# Mutating a minibinder against a DUF1579 domain-containing protein

The target, a DUF1579 domain-containing protein: MDGKSSISRDFDFEFGSWVVRHRRLKERLTGCDEWEEFEGTSETRPVLGGNGNVEDNLLEFPSGAYRAIALRSFDPASQKWAIWWLAATDPHQLDVPVVGSFEDGVGAFYAEDTLRSEPVSVRFLWLHTGTETPRWEQAMSSDGGKTWETNWTMDFRRA

The starting minibinder: MTYLENRRKFSKEGKKLLKEIIKVAGDEEKRKELVKEIRKLMREGKSSLADELYKPFNDLVNLIEDEKERKRLRRKLNRIFDKYFGNR

Computed backbone of the complex, before any changes:
């Protein structure tokens, strides 16, 4: 074996149905410390013969319910995942994918994107994935990754 | 429908913010020009709205001479755009 797997079980922990506690910062990259909290659900199932998955999300924003999916795909050649987001509020527009991998139980995924027409870096972190309460975080950087502001967290528990 | 509802809510909050800025922005001639541009963009409702609309809105906020009011209204501007156009 060449040390590279043709399949990945990195996201197996997330398969199934979850209740999710969301926290989102009210402003991003302004020094804001005000958050909103809300509940949601998540259902993830394998696709692409096991080297992909789709997570179907319901988010109960205070301003109204919101539906979105995360589509994930593993590339055996690079040993990395790409993750796309598609929201019902912009149904023909996939977000720029984050790309990354898991090391030592922590998933780290990155993209370059824009916020209010300015370039930003985006980071996803998957944490506590071997536990009953996995956690996901999003952060953004305006200085090329030297500092990061977490602006969205999800805490999962089995439904 | 969440797409149409999102756009309706943005329009309502955006118009309210615009009224607040107009009350305190200086440079009457430039203010009128920017307000006309903002209202046109908001009526058109294109998918690229956020990219095209933020700059003239921010330019309008920059016409506020009082530093405290300028900062307060820029914060409101950023929150509205992050809320309705932040897809992540």
């Amino acid at each position: 074996m060449d040390g590279k797997s043709s399949i990945s079980r990195d996201f197996d922990f997330e398969f199934g149905s979850w209740v999710v506690r969301h926290r989102r910062l009210k402003e991003r990259l302004t020094g804001c410390d005000e958050w909103e909290e809300f509940e949601g659900t998540s259902e993830t199932r394998p696709v692409l013969g096991g080297n992909g998955n789709v997570e179907d999300n319901l988010l109960e924003f205070p301003s109204g319910a919101y539906r979105a999916i995360a589509l994930r795909s593993f590339d055996p050649a690079s040993q990395k995942w790409a993750i796309w987001w598609l929201a019902a509020t912009d149904p023909h527009q996939l977000d720029v994918p984050v790309v990354g991998s898991f090391e030592d139980g922590v998933g780290a995924f990155y993209a370059e994107d824009t916020l209010r027409s300015e370039p930003v870096s985006v980071r996803f972190l998957w944490l506590h994935t071997g536990t009953e309460t996995p956690r996901w975080e999003q952060a953004m950087s305006s200085d090329g990754g030297k500092t990061w502001e977490t602006n969205w967290t999800m805490d999962f528990r089995r439904a | 429908m969440t797409y149409l509802e999102n756009r309706r809510k943005f329009s309502k909050e955006g118009k309210k913010l615009l009224k607040e800025i107009i009350k305190v922005a200086g440079d009457e001639e430039k203010r009128k020009e920017l307000v006309k541009e903002i209202r046109k963009l908001m009526r058109e409702g294109k998918s690229s709205l956020a990219d095209e609309l933020y700059k003239p809105f921010n330019d309008l906020v920059n016409l506020i001479e009082d530093e405290k009011e300028r900062k307060r209204l820029r914060r409101k501007l950023n929150r509205i755009f992050d809320k309705y156009f932040g897809n992540r």

All structures and binding outcomes here were computed rather than measured.

## Candidate 1: Y3R and N78D

In the starting design, the first parent sequence, binder Tyr3 in helix 1 rested against target Thr89 and Pro91, and binder Asn78 in helix 4 against target Arg116. The double variant was predicted to bind far less tightly than the parent and was dropped.

It could not be placed reliably on the target. Losing an aromatic ring beside a proline may have hurt, but neither mutation was isolated.

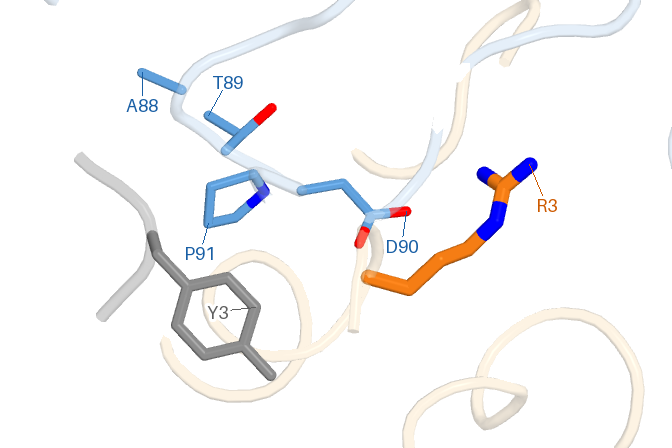
Y3R overlaid on the parent's pose, with the old side chain gray, the new one orange, and target Ala88, Thr89, Asp90 and Pro91 blue. Throughout, dashed lines are the polar contacts of just the one model drawn; the text counts only contacts that most of the models share.

## Candidate 2: R75L

Binder Arg75, in helix 4, lay against target Glu27 and formed a salt bridge with it. Computationally, the binder carrying R75L bound very unfavorably compared with the parent sequence, so arginine stayed.

No dependable binding position emerged. Leucine cannot pair with a carboxylate, making the lost bridge a likely cause.

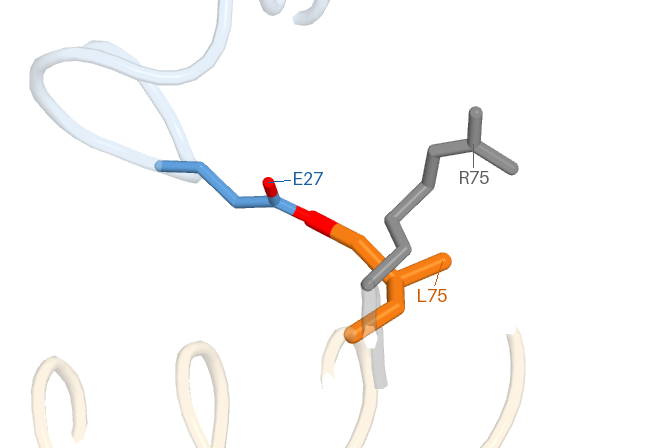
R75L beside target Glu27.

## Candidate 3: R75E and R88V

Arg75 changed along with the binder's last residue, Arg88. That loop arginine bridged to target Asp95 and Asp113, touched Val122 and hydrogen-bonded to the Val96 backbone. What the pair did to predicted binding was weaken it greatly, and both were discarded.

The new contacts were uncertain. Glutamate probably repelled target Glu27, while valine offered the aspartates no opposite charge.

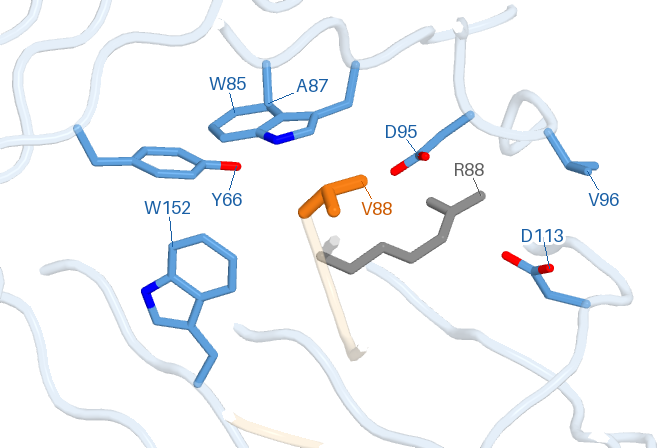
R88V overlaid on the parent's pose, near target Trp85, Asp95, Val96 and Asp113.

## Candidate 4: R75Q and D82K

This candidate altered binder Arg75, the partner of target Glu27, and Asp82, further along helix 4. Asp82 formed a salt bridge with target Arg116 and sat against target Arg28, hydrogen-bonding to its backbone. The variant was expected to bind much less tightly than the parent sequence, which was retained.

The complex was poorly defined. Lysine between arginines would plausibly be repelled, although the charge lost at position 75 could also account for the drop.

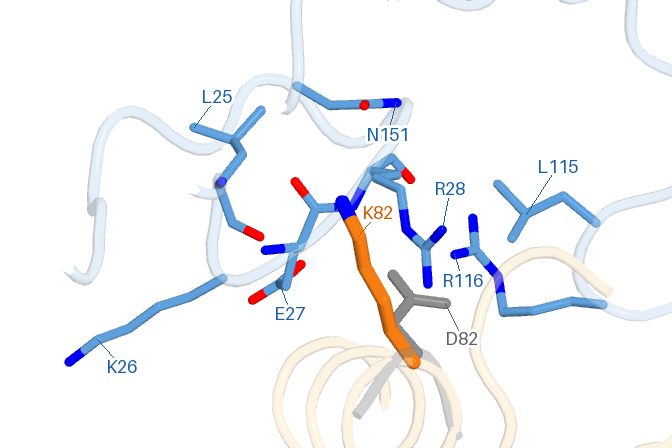
D82K overlaid on the parent's pose, near target Glu27, Arg28 and Arg116.

## Candidate 5: R88Q

Here binder Arg88, paired with target Asp95 and Asp113, was mutated by itself. In the prediction, the R88Q binder compared unfavorably with the parent sequence and was set aside.

Its placement was unreliable. Glutamine can donate hydrogen bonds but is shorter and neutral, suggesting that polarity alone was not enough here.

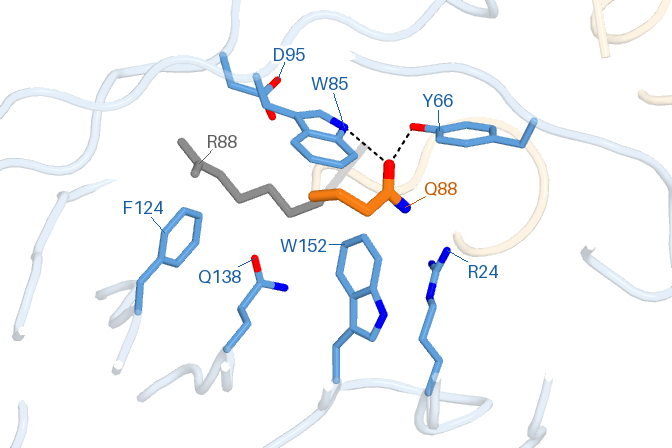
R88Q among target Trp85, Asp95, Phe124 and Gln138.

## Candidate 6: T2V and D82N

Thr2, in the binder's opening loop, only grazed target Ala88 and Thr89, whereas binder Asp82 engaged target Arg28 and Arg116. The effect of these mutations on modelled binding was to weaken it sharply, and neither was kept.

No trustworthy contacts could be read. Neutralizing Asp82 was a natural suspect, but this pair could not apportion the loss.

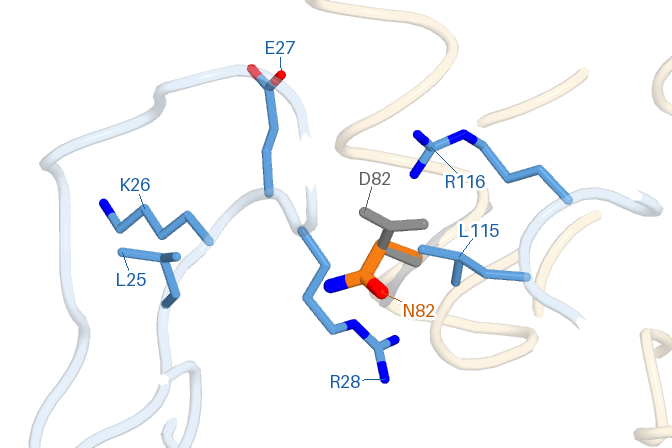
D82N from the double variant, overlaid on the parent's pose near target Arg28, Leu115 and Arg116.

## Candidate 7: R88L

Leucine replaced binder Arg88, which had touched target Val122 as well as the aspartates. Taken alone, R88L gave a variant predicted to bind less tightly than the parent sequence, so it was rejected.

Its position on the target was unresolved. Aromatic residues surround this site, yet a hydrophobic side chain apparently could not make up for the missing charge.

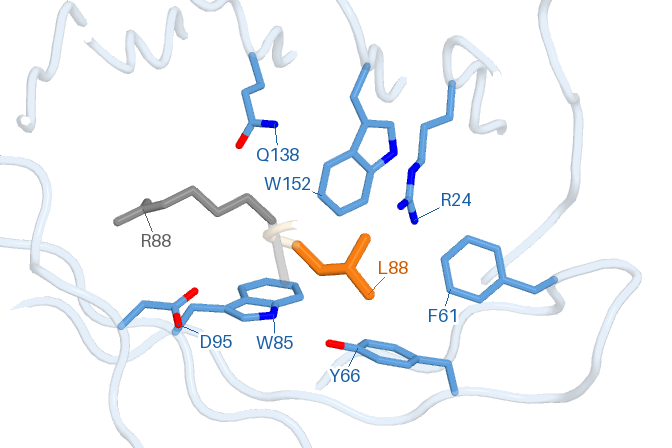
R88L among target Tyr66, Trp85, Asp95 and Trp152.

## Candidate 8: D82N

Binder Asp82, the salt-bridge partner of target Arg116, now changed with Thr2 left intact. Computationally, this binder bound unfavorably compared with the parent sequence, which stood.

No convincing arrangement was found. Asparagine nearly matches aspartate in shape, so the negative charge probably mattered. The milder loss than in candidate 6 hinted that T2V had added a cost there.

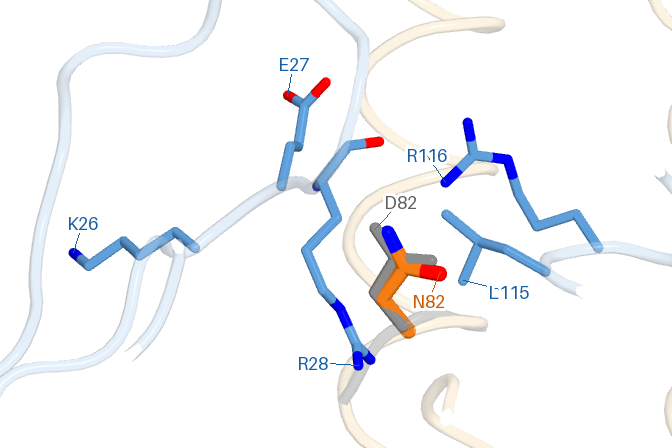
D82N alone, overlaid on the parent's pose near target Glu27, Arg28 and Arg116.

## Candidate 9: T2S

Serine removed a methyl group from binder Thr2, which brushed target Ala88 and Thr89. What T2S did to predicted binding was leave it about as it was, and the parent sequence kept threonine.

Serine made the same glancing contacts, so the methyl group seemed to contribute little.

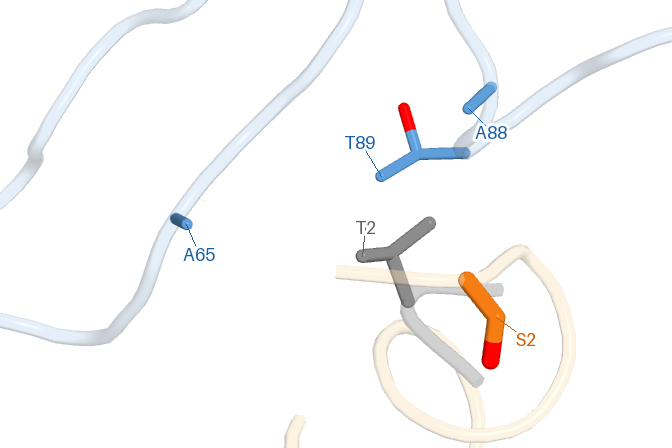
T2S near target Ala65, Ala88 and Thr89.

## Candidate 10: R79V

Binder Arg79, in helix 4, leaned on target Lys26 and Glu27 and formed salt bridges with Glu27 and Glu34. On its own, R79V was expected to loosen binding relative to the parent sequence and was not adopted.

Valine's contacts could not be established. Short and uncharged, it presumably left both glutamates without their partner.

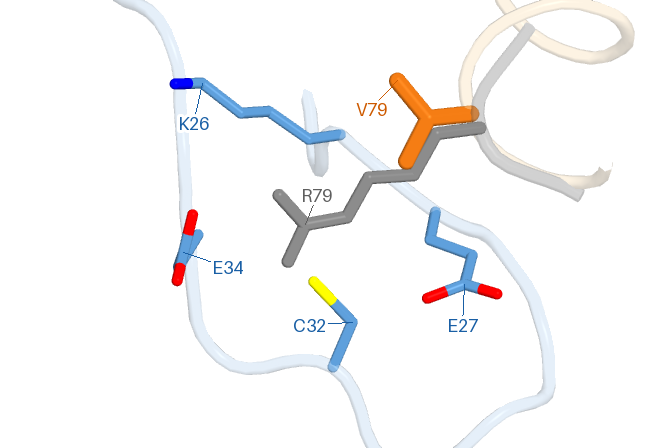
R79V near target Lys26, Glu27 and Glu34.

## Candidate 11: R79S

The same binder arginine, spanning target Glu27 and Glu34, became serine. The R79S binder's computed binding compared very unfavorably with that of the parent sequence, so Arg79 remained.

The binding geometry was again uncertain. Both replacements removed the charge, and serine's smaller packing surface might have cost more, but the contacts did not explain the difference.

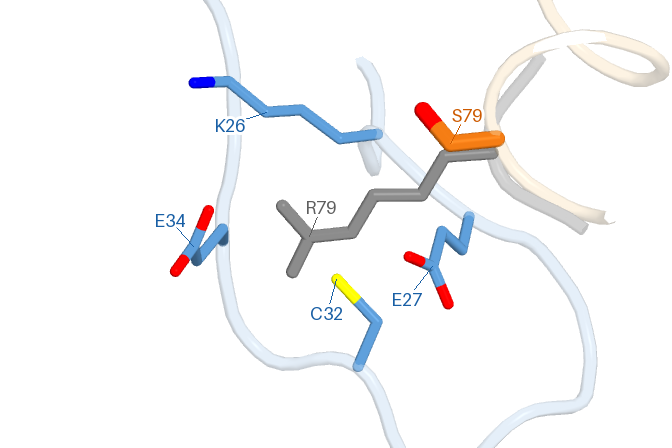
R79S near target Lys26, Glu27 and Glu34.

## Candidate 12: N6F and D51N

Binder Asn6, in helix 1, sat against target Thr89, while binder Asp51, in helix 3, scarcely reached target Ser117. What these mutations did to predicted binding was strengthen it, and the variant became the parent sequence.

Phe6 still contacted target Thr89. Asn51 hydrogen-bonded to target Thr114 and, through its own backbone, to Ser117. The ring's broader surface, the new hydrogen bonds or both could have helped, as neither mutation was tried alone.

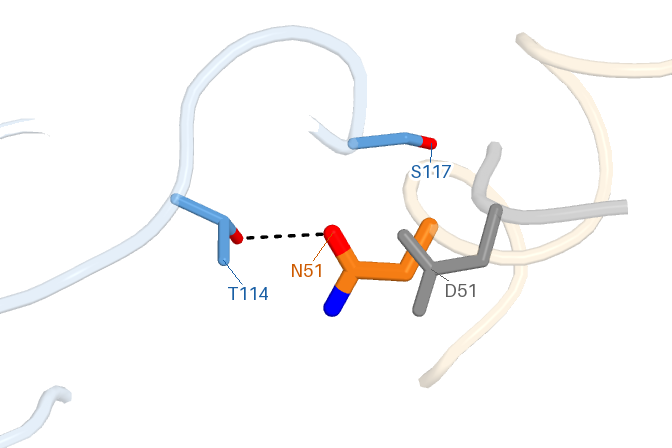
D51N beside target Thr114 and Ser117.

## Candidate 13: N51D and R79F

Binder Asn51, now bonded to target Thr114 and Ser117, reverted to aspartate. Binder Arg79, still bridging target Glu27 and Glu34, became phenylalanine. Together they gave a variant predicted to bind far less tightly than the new parent sequence, and it was dropped.

It had no reliable placement. The result fitted a need for positive charge at position 79, though the reversion may have contributed.

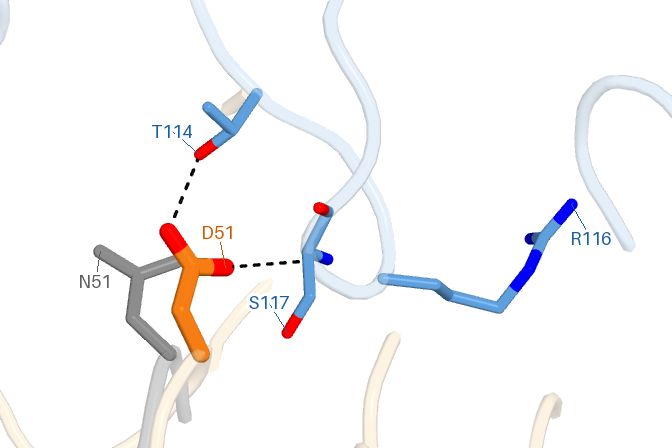
N51D near target Thr114, Arg116 and Ser117.

## Candidate 14: D82L and R88V

Binder Asp82 still paired with target Arg116, and binder Arg88 with target Asp95 and Asp113. The backbone of Arg88 also hydrogen-bonded to target Arg28 and Gln138. Computationally, the double variant bound much less favorably than the parent sequence, which was kept.

No credible interface emerged. Hydrophobic side chains could sustain none of those salt bridges, a likely explanation given the earlier losses at each position.

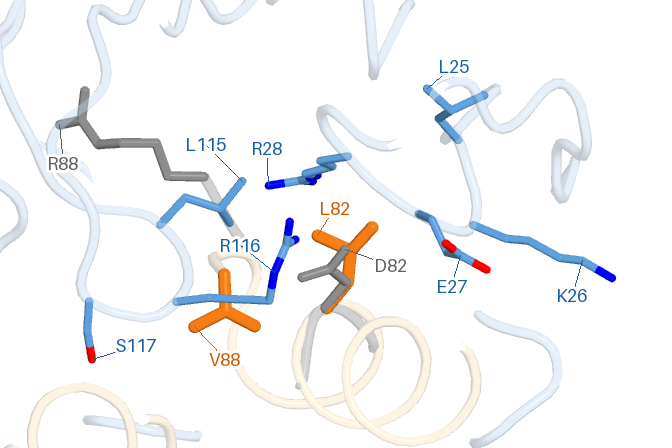
The D82L and R88V variant overlaid on the parent's pose, with target Glu27, Arg28, Leu115 and Arg116.

## Candidate 15: K83Y

Binder Lys83, in helix 4, made only faint contact with target Arg24 and Ser63. The effect of K83Y on modelled binding was to strengthen it, and it joined N6F and D51N in the parent sequence.

Tyr83 hydrogen-bonded to target Ser63. That bond probably helped, and removing a positive charge near target Arg24 may have eased some repulsion.

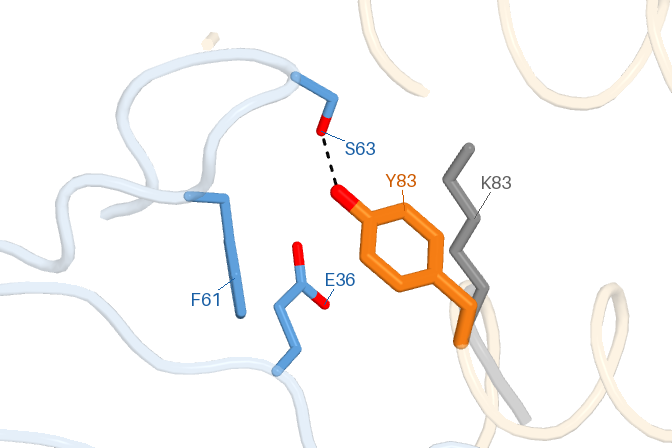
K83Y near target Glu36, Phe61 and Ser63.

## Candidate 16: G86Q

Gly86, in the binder's closing loop, hydrogen-bonded through its backbone to target Arg28. Taken alone, G86Q gave a variant predicted to bind far more tightly than the parent sequence, and it was carried forward.

Gln86 nestled against target Arg28 and Leu115 and hydrogen-bonded to Arg28 and the Thr114 backbone, while its own backbone bonded to target Arg24. Elsewhere, binder Asn51 settled against target Ser117, and binder Asn78 gained packing and a hydrogen bond with target Glu27. Glutamine likely filled space that glycine had left open, and may have steadied the loop.

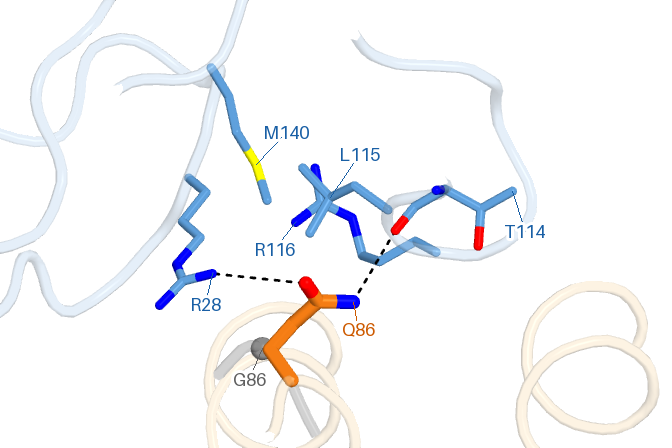
G86Q among target Arg28, Thr114, Leu115 and Met140.

## The resulting design

The best design overall carried N6F, D51N, K83Y and G86Q. It was predicted to bind far better than the starting minibinder, with a confidently modelled interface.

Its sequence: MTYLEFRRKFSKEGKKLLKEIIKVAGDEEKRKELVKEIRKLMREGKSSLANELYKPFNDLVNLIEDEKERKRLRRKLNRIFDYYFQNR

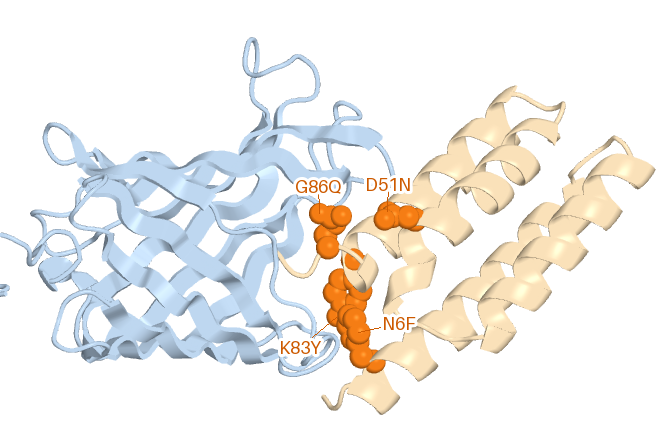
The final complex, with the target pale blue, the binder pale orange and side chains that differ from the start as orange spheres.

## What this target wants from a binder

The predictions favored matched charges along the binder's helix 4 and tail: Arg75 and Arg79 facing the target's Glu27 and Glu34 patch, Asp82 facing target Arg116, and Arg88 facing target Asp95 and Asp113. Every candidate that neutralized or reversed one of these charges lost predicted binding, so even conservative swaps like D82N looked best avoided. The evidence for Arg75 came from the starting design, as it was not among the final contacts.

Around that core, the predictions favored neutral side chains long enough to reach hydrogen-bond partners: above all Gln86 against target Arg28, Thr114 and Leu115, and also Tyr83 toward target Ser63. Binder Phe6 and Asn51 were favored as a pair. Binder position 2 tolerated serine, while an aromatic residue at position 3, against target Thr89 and Pro91, seemed worth preserving, though it was never tested separately.